Our target was a DUF4286 domain-containing protein from Bacteroidota: MILYNVTVNVESGVLEDWLNWMKSHHIPEIMSTGCFEEYKILRLINEDPEAQGQTFAVQYYAKSMGLVNDYLQNHAPAIAQKHIQRYMNRCVSFRTVLEEI

Our starting binder was a nanobody: QVQLQESGGGLVQPGGSLRLSCAASGFSFSDLGMSWVRQAPGEGREWVSTIEVVFGQKYYADSVKGRFTIARDNVKNTLYLLMDSLKSDDTAVYYCARSVLKKRLRWYWGQGTQVTVSS

Folding the sequences together gives this model.
Amino acid sequence: MILYNVTVNVESGVLEDWLNWMKSHHIPEIMSTGCFEEYKILRLINEDPEAQGQTFAVQYYAKSMGLVNDYLQNHAPAIAQKHIQRYMNRCVSFRTVLEEI
Amino acid sequence: QVQLQESGGGLVQPGGSLRLSCAASGFSFSDLGMSWVRQAPGEGREWVSTIEVVFGQKYYADSVKGRFTIARDNVKNTLYLLMDSLKSDDTAVYYCARSVLKKRLRWYWGQGTQVTVSS
């Protein structure tokens, strides 16, 4: 399994909206591409108490790196754009690709 | 400290081209993305384009897709916006912005560069 891991820091003022939109719209749209078998959303619990937002890991599991590349090349330009446009300067994200060993 | 300086704006005819530059200092591995944003007179800020650091993924607003290209020179630590087929609707002040995640979410903005598209 290949893990497409998206770490997102979310400003407190949009947190509830972001969680609702992620669960009801964005994650379902990503899953509908057929590139990923399952997802998880995790909250970072040992974050600096002075942090101005909350950090989440949104994890998408693919059977191969080829499926991750297909998502990035053929689907992400349209789908990830929606998140960027909706949450510009309210969220910051960071992506890693990991292999299950 | 992070500093952003935009340049390359100017007056151009419709259909013309410009290359905007954003020189960045203080770049670190915690810099997670760089963006172009524009603001026309009397309007709110409009997102234009984003490039992500880790995968180099590029994203564009629908209004600029196929006409604008975002690029990053990691050696020079410089962000570019190549603008082709310019229209009067592209007239705005263009800002570069970057996000940094350390202990806190932080956004850094430049001073902006004026782009005017006029016949």

The site spanned a helical stretch of the target, from Leu72 to Gln85, a loop carrying Met88 and Asn89, and a strand carrying Val92, Phe94, Arg95 and Val97. Another loop contributed Glu50. I'll number each chain sequentially, without antibody conventions.

The structures and binding effects I'll describe, however plausible, were computed rather than measured. Each trial mutated the best binder so far, the baseline, and only improvements were carried forward.

In the first trial, p.Leu32His, p.Val54Tyr, p.Gln57Arg and p.Arg104Asn were together predicted to be unfavorable for binding. Binder Leu32 had rested on target Phe94, while binder Gln57 and Arg104 had hydrogen-bonded to the target backbone at Leu72 and Glu50. Disturbing these may have hurt, but the variant could not be placed reliably.

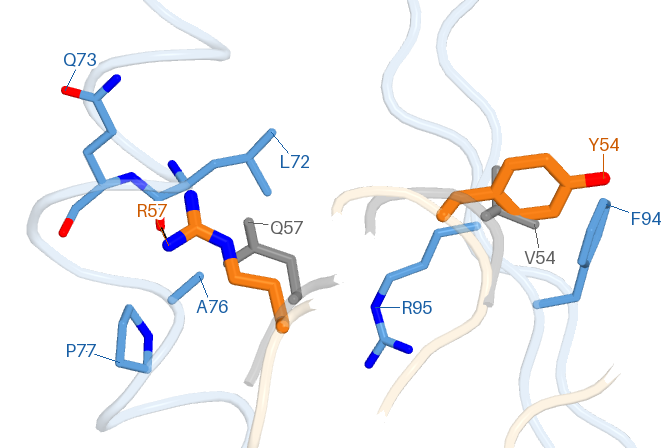
Here are p.Gln57Arg and p.Val54Tyr near target Leu72, Phe94 and Arg95, with old side chains gray, new ones orange and target residues blue. Throughout, dashed lines are the polar contacts of just the one model drawn; only those that persist from model to model count as bonds in the text.

Next came p.Leu32Val, p.Glu52Thr and p.Phe55Trp; binding dropped, per the model. In the binder's CDR2, Glu52 had formed a salt bridge with target Arg95, and Phe55 had leaned on target Val97. Threonine lacks the charge and tryptophan needs more room, though without a dependable pose those explanations remained guesses.

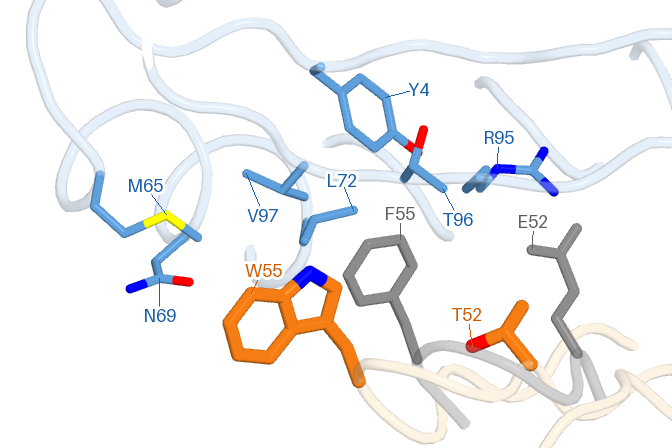
This shows p.Phe55Trp and p.Glu52Thr with target Tyr4, Leu72, Arg95 and Val97.

I'd call p.Leu32Trp, p.Phe55Ser and p.Leu105Tyr a predicted loser for binding. The original side chains had made nonpolar contacts with target Phe94, Val97 and Val92, respectively. No convincing arrangement emerged; perhaps the bulkier rings and the small, polar serine fitted that strand poorly.

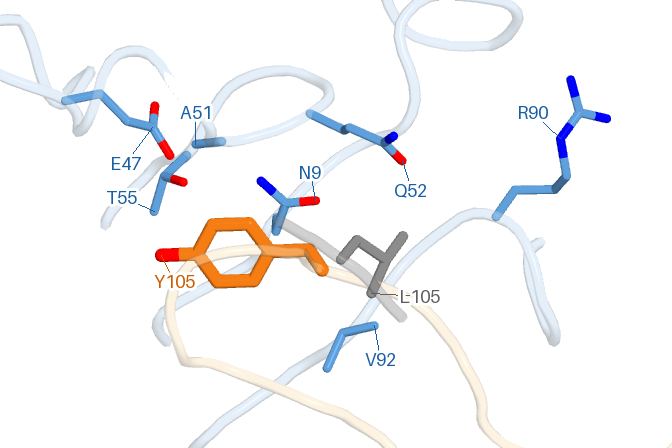
Here is p.Leu105Tyr near target Asn9, Gln52 and Val92.

The combination p.Glu52Asp, p.Phe55Leu and p.Tyr59His was computed to be unfavorable for binding. Binder Tyr59 had lain along the target helix, from Ala76 to Ile84. Every replacement was smaller, so lost reach was plausible, but the pose was uncertain.

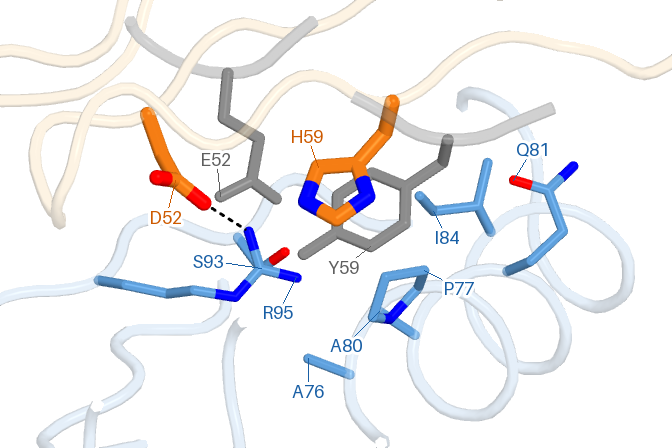
You can see p.Tyr59His and p.Glu52Asp with target Pro77, Ala80, Ile84 and Arg95.

Then came p.Glu52Gln, p.Phe55Tyr, p.Leu105Gln and p.Trp107Thr; modelled binding fell. This removed the charge facing target Arg95 and put a polar group where leucine had met target Val92. Either could have mattered, though the complex was again unresolved. The starting design remained the baseline.

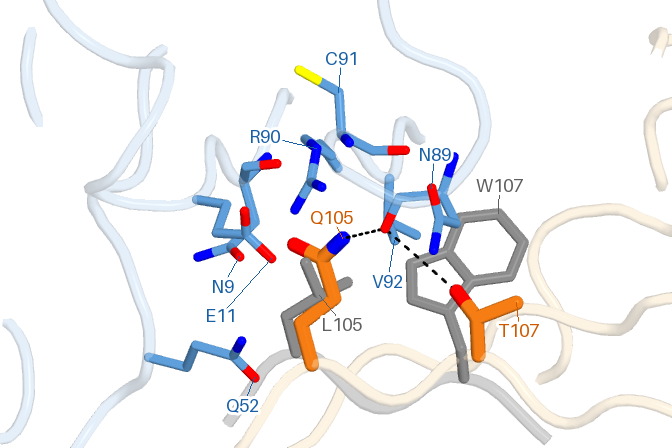
These are p.Leu105Gln and p.Trp107Thr beside target Asn89, Cys91 and Val92.

I'd call p.Gly33Asp, p.Gln57Leu and p.Leu105Met a predicted winner for binding, and it became the baseline. In CDR1, the new Asp33 formed a salt bridge with target Arg95, where glycine had offered nothing. Binder Leu57 stayed against target Leu72 without glutamine's hydrogen bond, and binder Met105 had no lasting partner. Packing from binder Leu32 onto target Phe94, and from binder Trp109 onto target Met88, disappeared. I suspect the charge pairing outweighed those losses, but it was not tested alone.

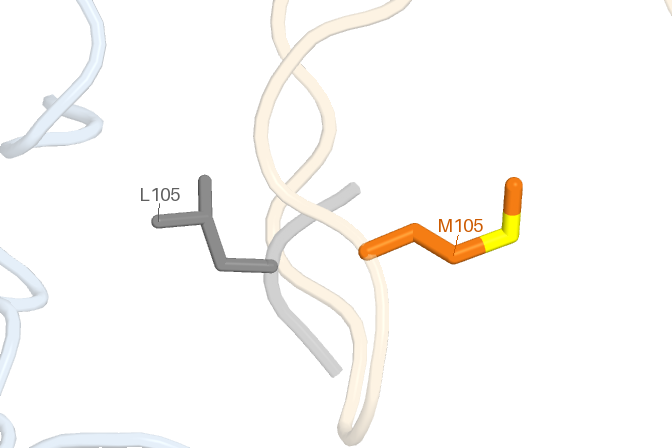
Here is p.Leu105Met, with the old binder laid onto the new pose and no target residue close enough to draw.

On its own, p.Val54Asp was favorable for predicted binding and was kept. Valine had only grazed target Arg95. Aspartate packed against it, paired with its charge and hydrogen-bonded to its backbone, while binder Glu52 regained its own salt bridge there. Here the credit belonged to one mutation, probably because arginine's broad, positive end can engage several carboxylates.

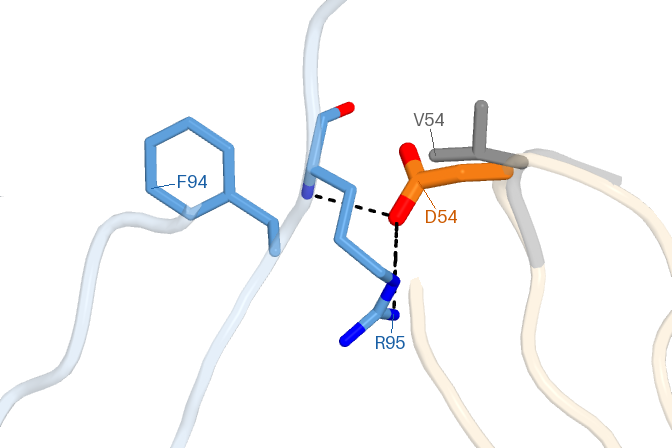
This is p.Val54Asp beside target Phe94 and Arg95.

The next trial made p.Lys103Arg and p.Trp107Ser in CDR3; binding rose, per the model, and both entered the baseline. Binder Lys103 had formed a salt bridge with target Glu50, whereas arginine merely brushed target Glu11 and Gln52. Serine gave up tryptophan's hold on target Asn89, although binder Tyr108 settled against that residue. Binder Met105 also lost packing. These contacts did not readily explain the gain.

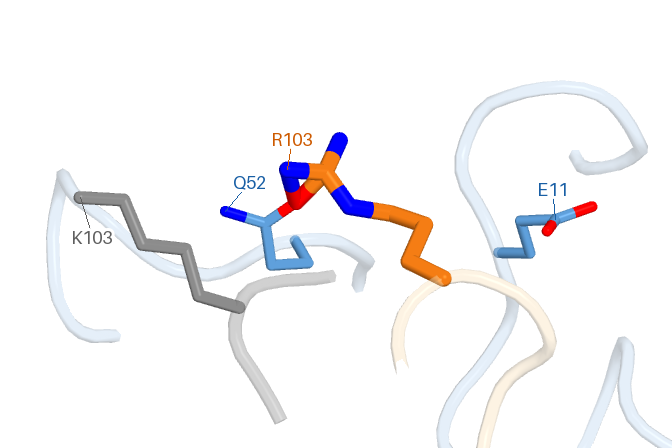
Here is p.Lys103Arg near target Glu11 and Gln52, with the old binder laid onto the new pose.

I'd call p.Glu52Asp, p.Leu57Phe, p.Leu101Ala and p.Lys102Gly a heavy loser for predicted binding. Binder Leu101 had covered target Arg90, Cys91 and Val92, and binder Lys102 had shared a backbone hydrogen bond with target Asn89. The nanobody shifted, leaving their small replacements near target Phe94. Binder Asp52 scarcely reached target Arg95, and binder Phe55 came off target Arg95 and Val97. New contacts, including binder Phe57 on target Pro77, apparently could not compensate.

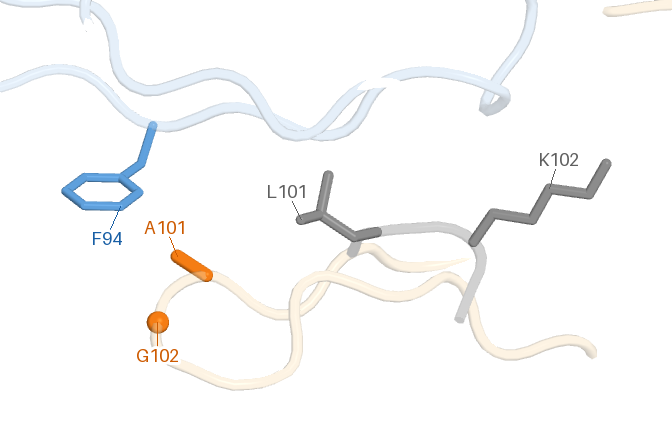
These are p.Leu101Ala and p.Lys102Gly near target Phe94, with the old binder laid onto the new pose.

Together, p.Asp33Ser, p.Glu52Asp and p.Leu101Ala were predicted to be strongly unfavorable for binding. No trustworthy pose emerged. Removing one acid beside target Arg95, shortening another and trimming the leucine over target Val92 probably weakened neighboring anchors at once.

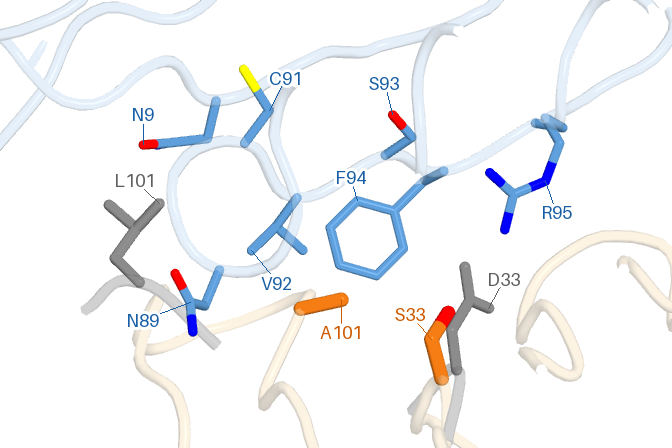
Here are p.Leu101Ala and p.Asp33Ser near target Val92, Phe94 and Arg95, with the variant laid onto the earlier pose.

Then came the reversion p.Ser107Trp; computed binding dropped. Tryptophan packed against target Met88 and Asn89 and hydrogen-bonded to the latter's backbone, and other CDR3 residues gained contacts along the strand. However, binder Tyr108 left target Asn89. In this version of the loop, the rings may have competed for the same spot. Notice that added contacts did not guarantee a better design.

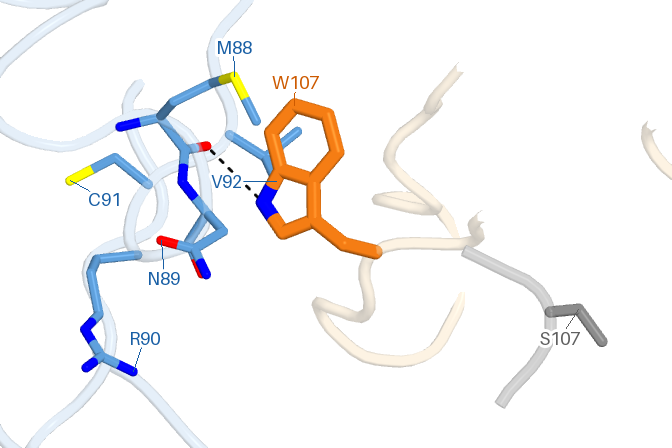
This shows p.Ser107Trp beside target Met88 through Val92, with the old binder laid onto the new pose.

I'd call p.Asp33Leu, p.Asp54Ser and p.Phe55Tyr a predicted loser for binding, by a wide margin. Both aspartates had paired with target Arg95, and binder Phe55 had nestled among target Tyr4, Leu72, Arg95 and Val97. Lost charge seemed the likeliest cause, though with no credible pose I couldn't exclude the added hydroxyl.

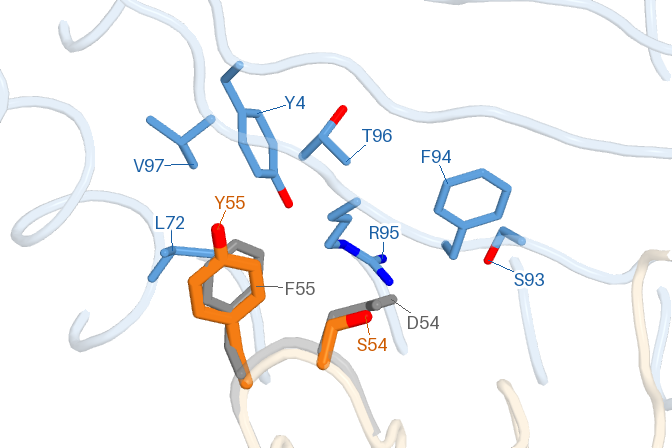
You can see p.Phe55Tyr and p.Asp54Ser with target Tyr4, Leu72, Arg95 and Val97.

The pair p.Glu52Asp and p.Ser107Trp was unfavorable for modelled binding. The shorter acid kept its salt bridge to target Arg95 but lost its packing, and binder Tyr108 again left target Asn89. Since the tryptophan alone had already hurt, I couldn't assign a separate cost to the aspartate.

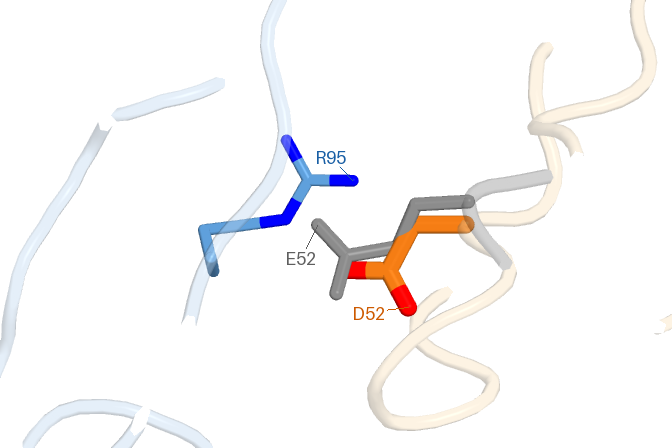
Here is p.Glu52Asp beside target Arg95.

Next were p.Asp31Tyr, p.Leu101Ile and p.Tyr108Ala; binding declined, per the model. Binder position 31 had no stable partner either way. Isoleucine kept target Val92 but exchanged target Arg90 and Cys91 for Asn9 and Gln52. Alanine lost tyrosine's packing and hydrogen bond with target Asn89, a plausible contributor to the decline.

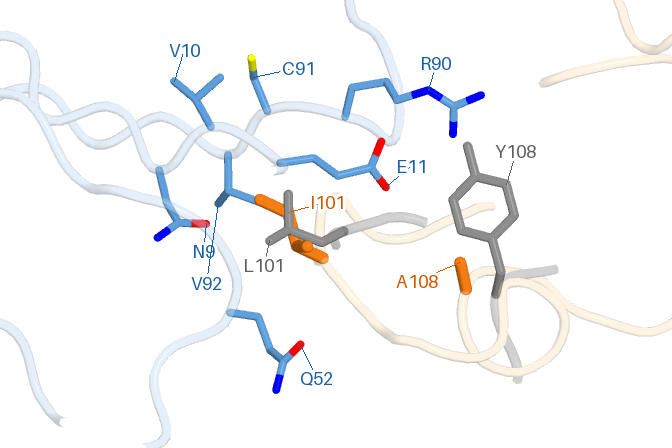
These are p.Leu101Ile and p.Tyr108Ala with target Asn9, Gln52 and Arg90 through Val92.

I'd call p.Asp33Ser, p.Glu52Asp and p.Lys102Gly a big loser for predicted binding. Serine lost the salt bridge to target Arg95, although binder Asp52 retained its own. The backbone bond from binder position 102 to target Asn89 vanished, and in the shifted pose binder Leu101 left target Val92 and binder Tyr108 left target Asn89. Both the acidic cluster and CDR3 appeared to have loosened.

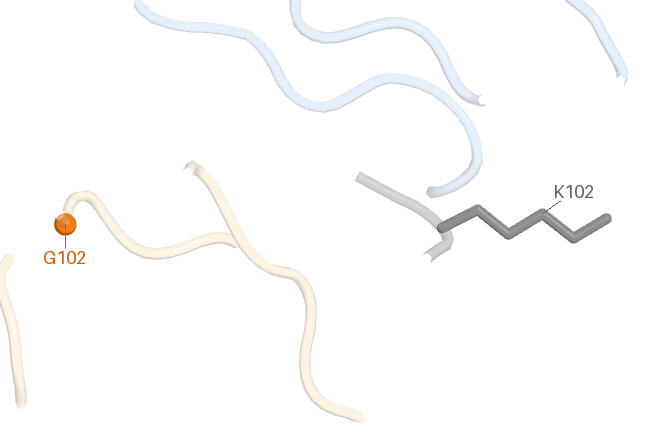
This is p.Lys102Gly, with the old binder laid onto the new pose and no target residue near enough to draw.

The set p.Met34Asp, p.Leu101Arg, p.Lys102Gly and p.Ser107Trp was predicted to be favorable for binding and became the baseline. The pose moved, putting binder Arg101 and Leu32 against target Phe94. Binder Trp107 now lay on target Asn89 and Val92 and hydrogen-bonded to the backbone of target Cys91. Binder Arg103 gained a salt bridge with target Asp48, while binder Asp34 made no consistent contact.

Glycine also removed a positive charge near target Arg90, but it had appeared in losing trials, as had the tryptophan. My inference is that these mutations suited a rearranged CDR3 with the acids around target Arg95 intact. None could be credited individually.

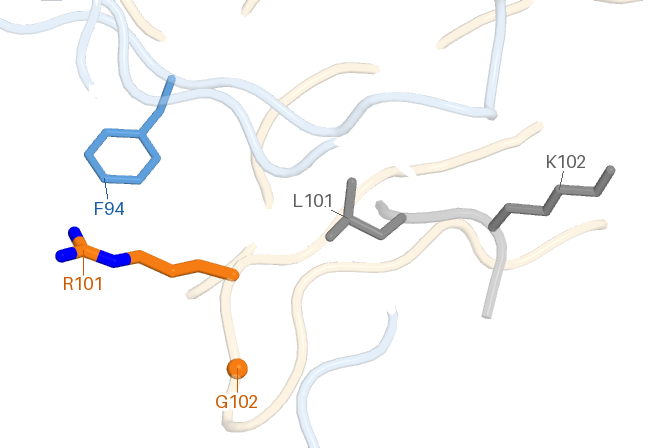
Here are p.Leu101Arg and p.Lys102Gly near target Phe94, with the old binder laid onto the new pose.

Then came p.Phe55Lys and p.Val100Tyr; predicted binding fell. Lysine abandoned phenylalanine's largely nonpolar patch, probably a poor home for a charge, while binder position 100 still only skimmed target Val92. Hydrogen bonds also disappeared from binder Asp54 to the backbone of target Arg95, and from binder Asp62 and Lys65 to target Gln81.

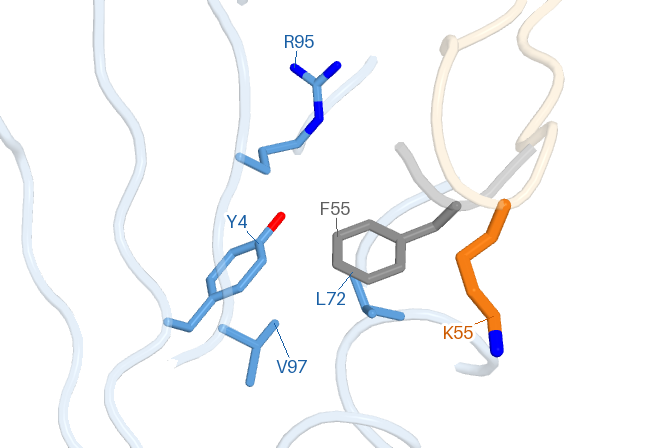
This shows p.Phe55Lys with target Tyr4, Leu72, Arg95 and Val97.

The best design, predicted to bind far better than the start, carried p.Gly33Asp, p.Met34Asp, p.Val54Asp, p.Gln57Leu, p.Leu101Arg, p.Lys102Gly, p.Lys103Arg and p.Leu105Met, with tryptophan restored at 107. Its interface was modelled with confidence, and its sequence was: QVQLQESGGGLVQPGGSLRLSCAASGFSFSDLDDSWVRQAPGEGREWVSTIEVDFGLKYYADSVKGRFTIARDNVKNTLYLLMDSLKSDDTAVYYCARSVRGRRMRWYWGQGTQVTVSS

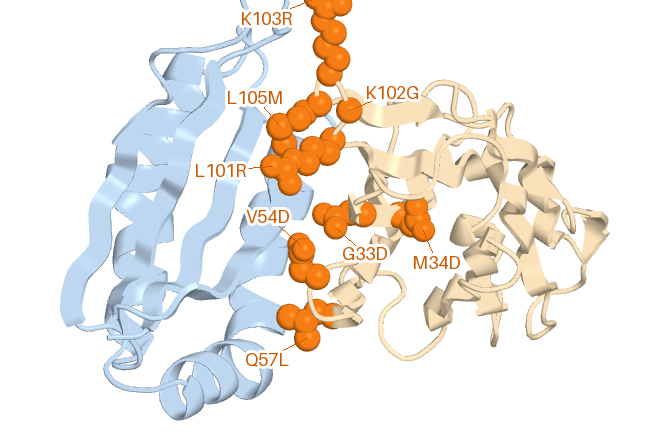
Here is the whole final complex, target pale blue and binder pale orange, with side chains that differ from the start as orange spheres.

So what did this target want? Above all, the predictions favored acids around target Arg95: binder Asp33, Glu52 and Asp54, of which only Asp54 was tested alone. Beside them, they favored nonpolar side chains, with binder Phe55 on target Tyr4, Leu72 and Val97, and binder Leu57 on target Leu72. Binder Trp47 and Tyr59 supplied aromatic cover for the helix, while binder Asp62 and Lys65 hydrogen-bonded to target Gln81, though the framework positions went untested.

In CDR3, the favored arrangement set binder Arg103 and Arg104 against the acidic loop bearing target Asp48 and Glu50. Binder Arg101, Met105 and Trp107 provided long or bulky side chains over target Asn89, Val92 and Phe94.

The predictions argued against combinations that stripped or shortened the acids, replaced binder Phe55 or reduced binder position 101 to alanine. And they favored binder Gly102 and the restored Trp107 only in the company of other mutations, so I'd judge that loop as a whole.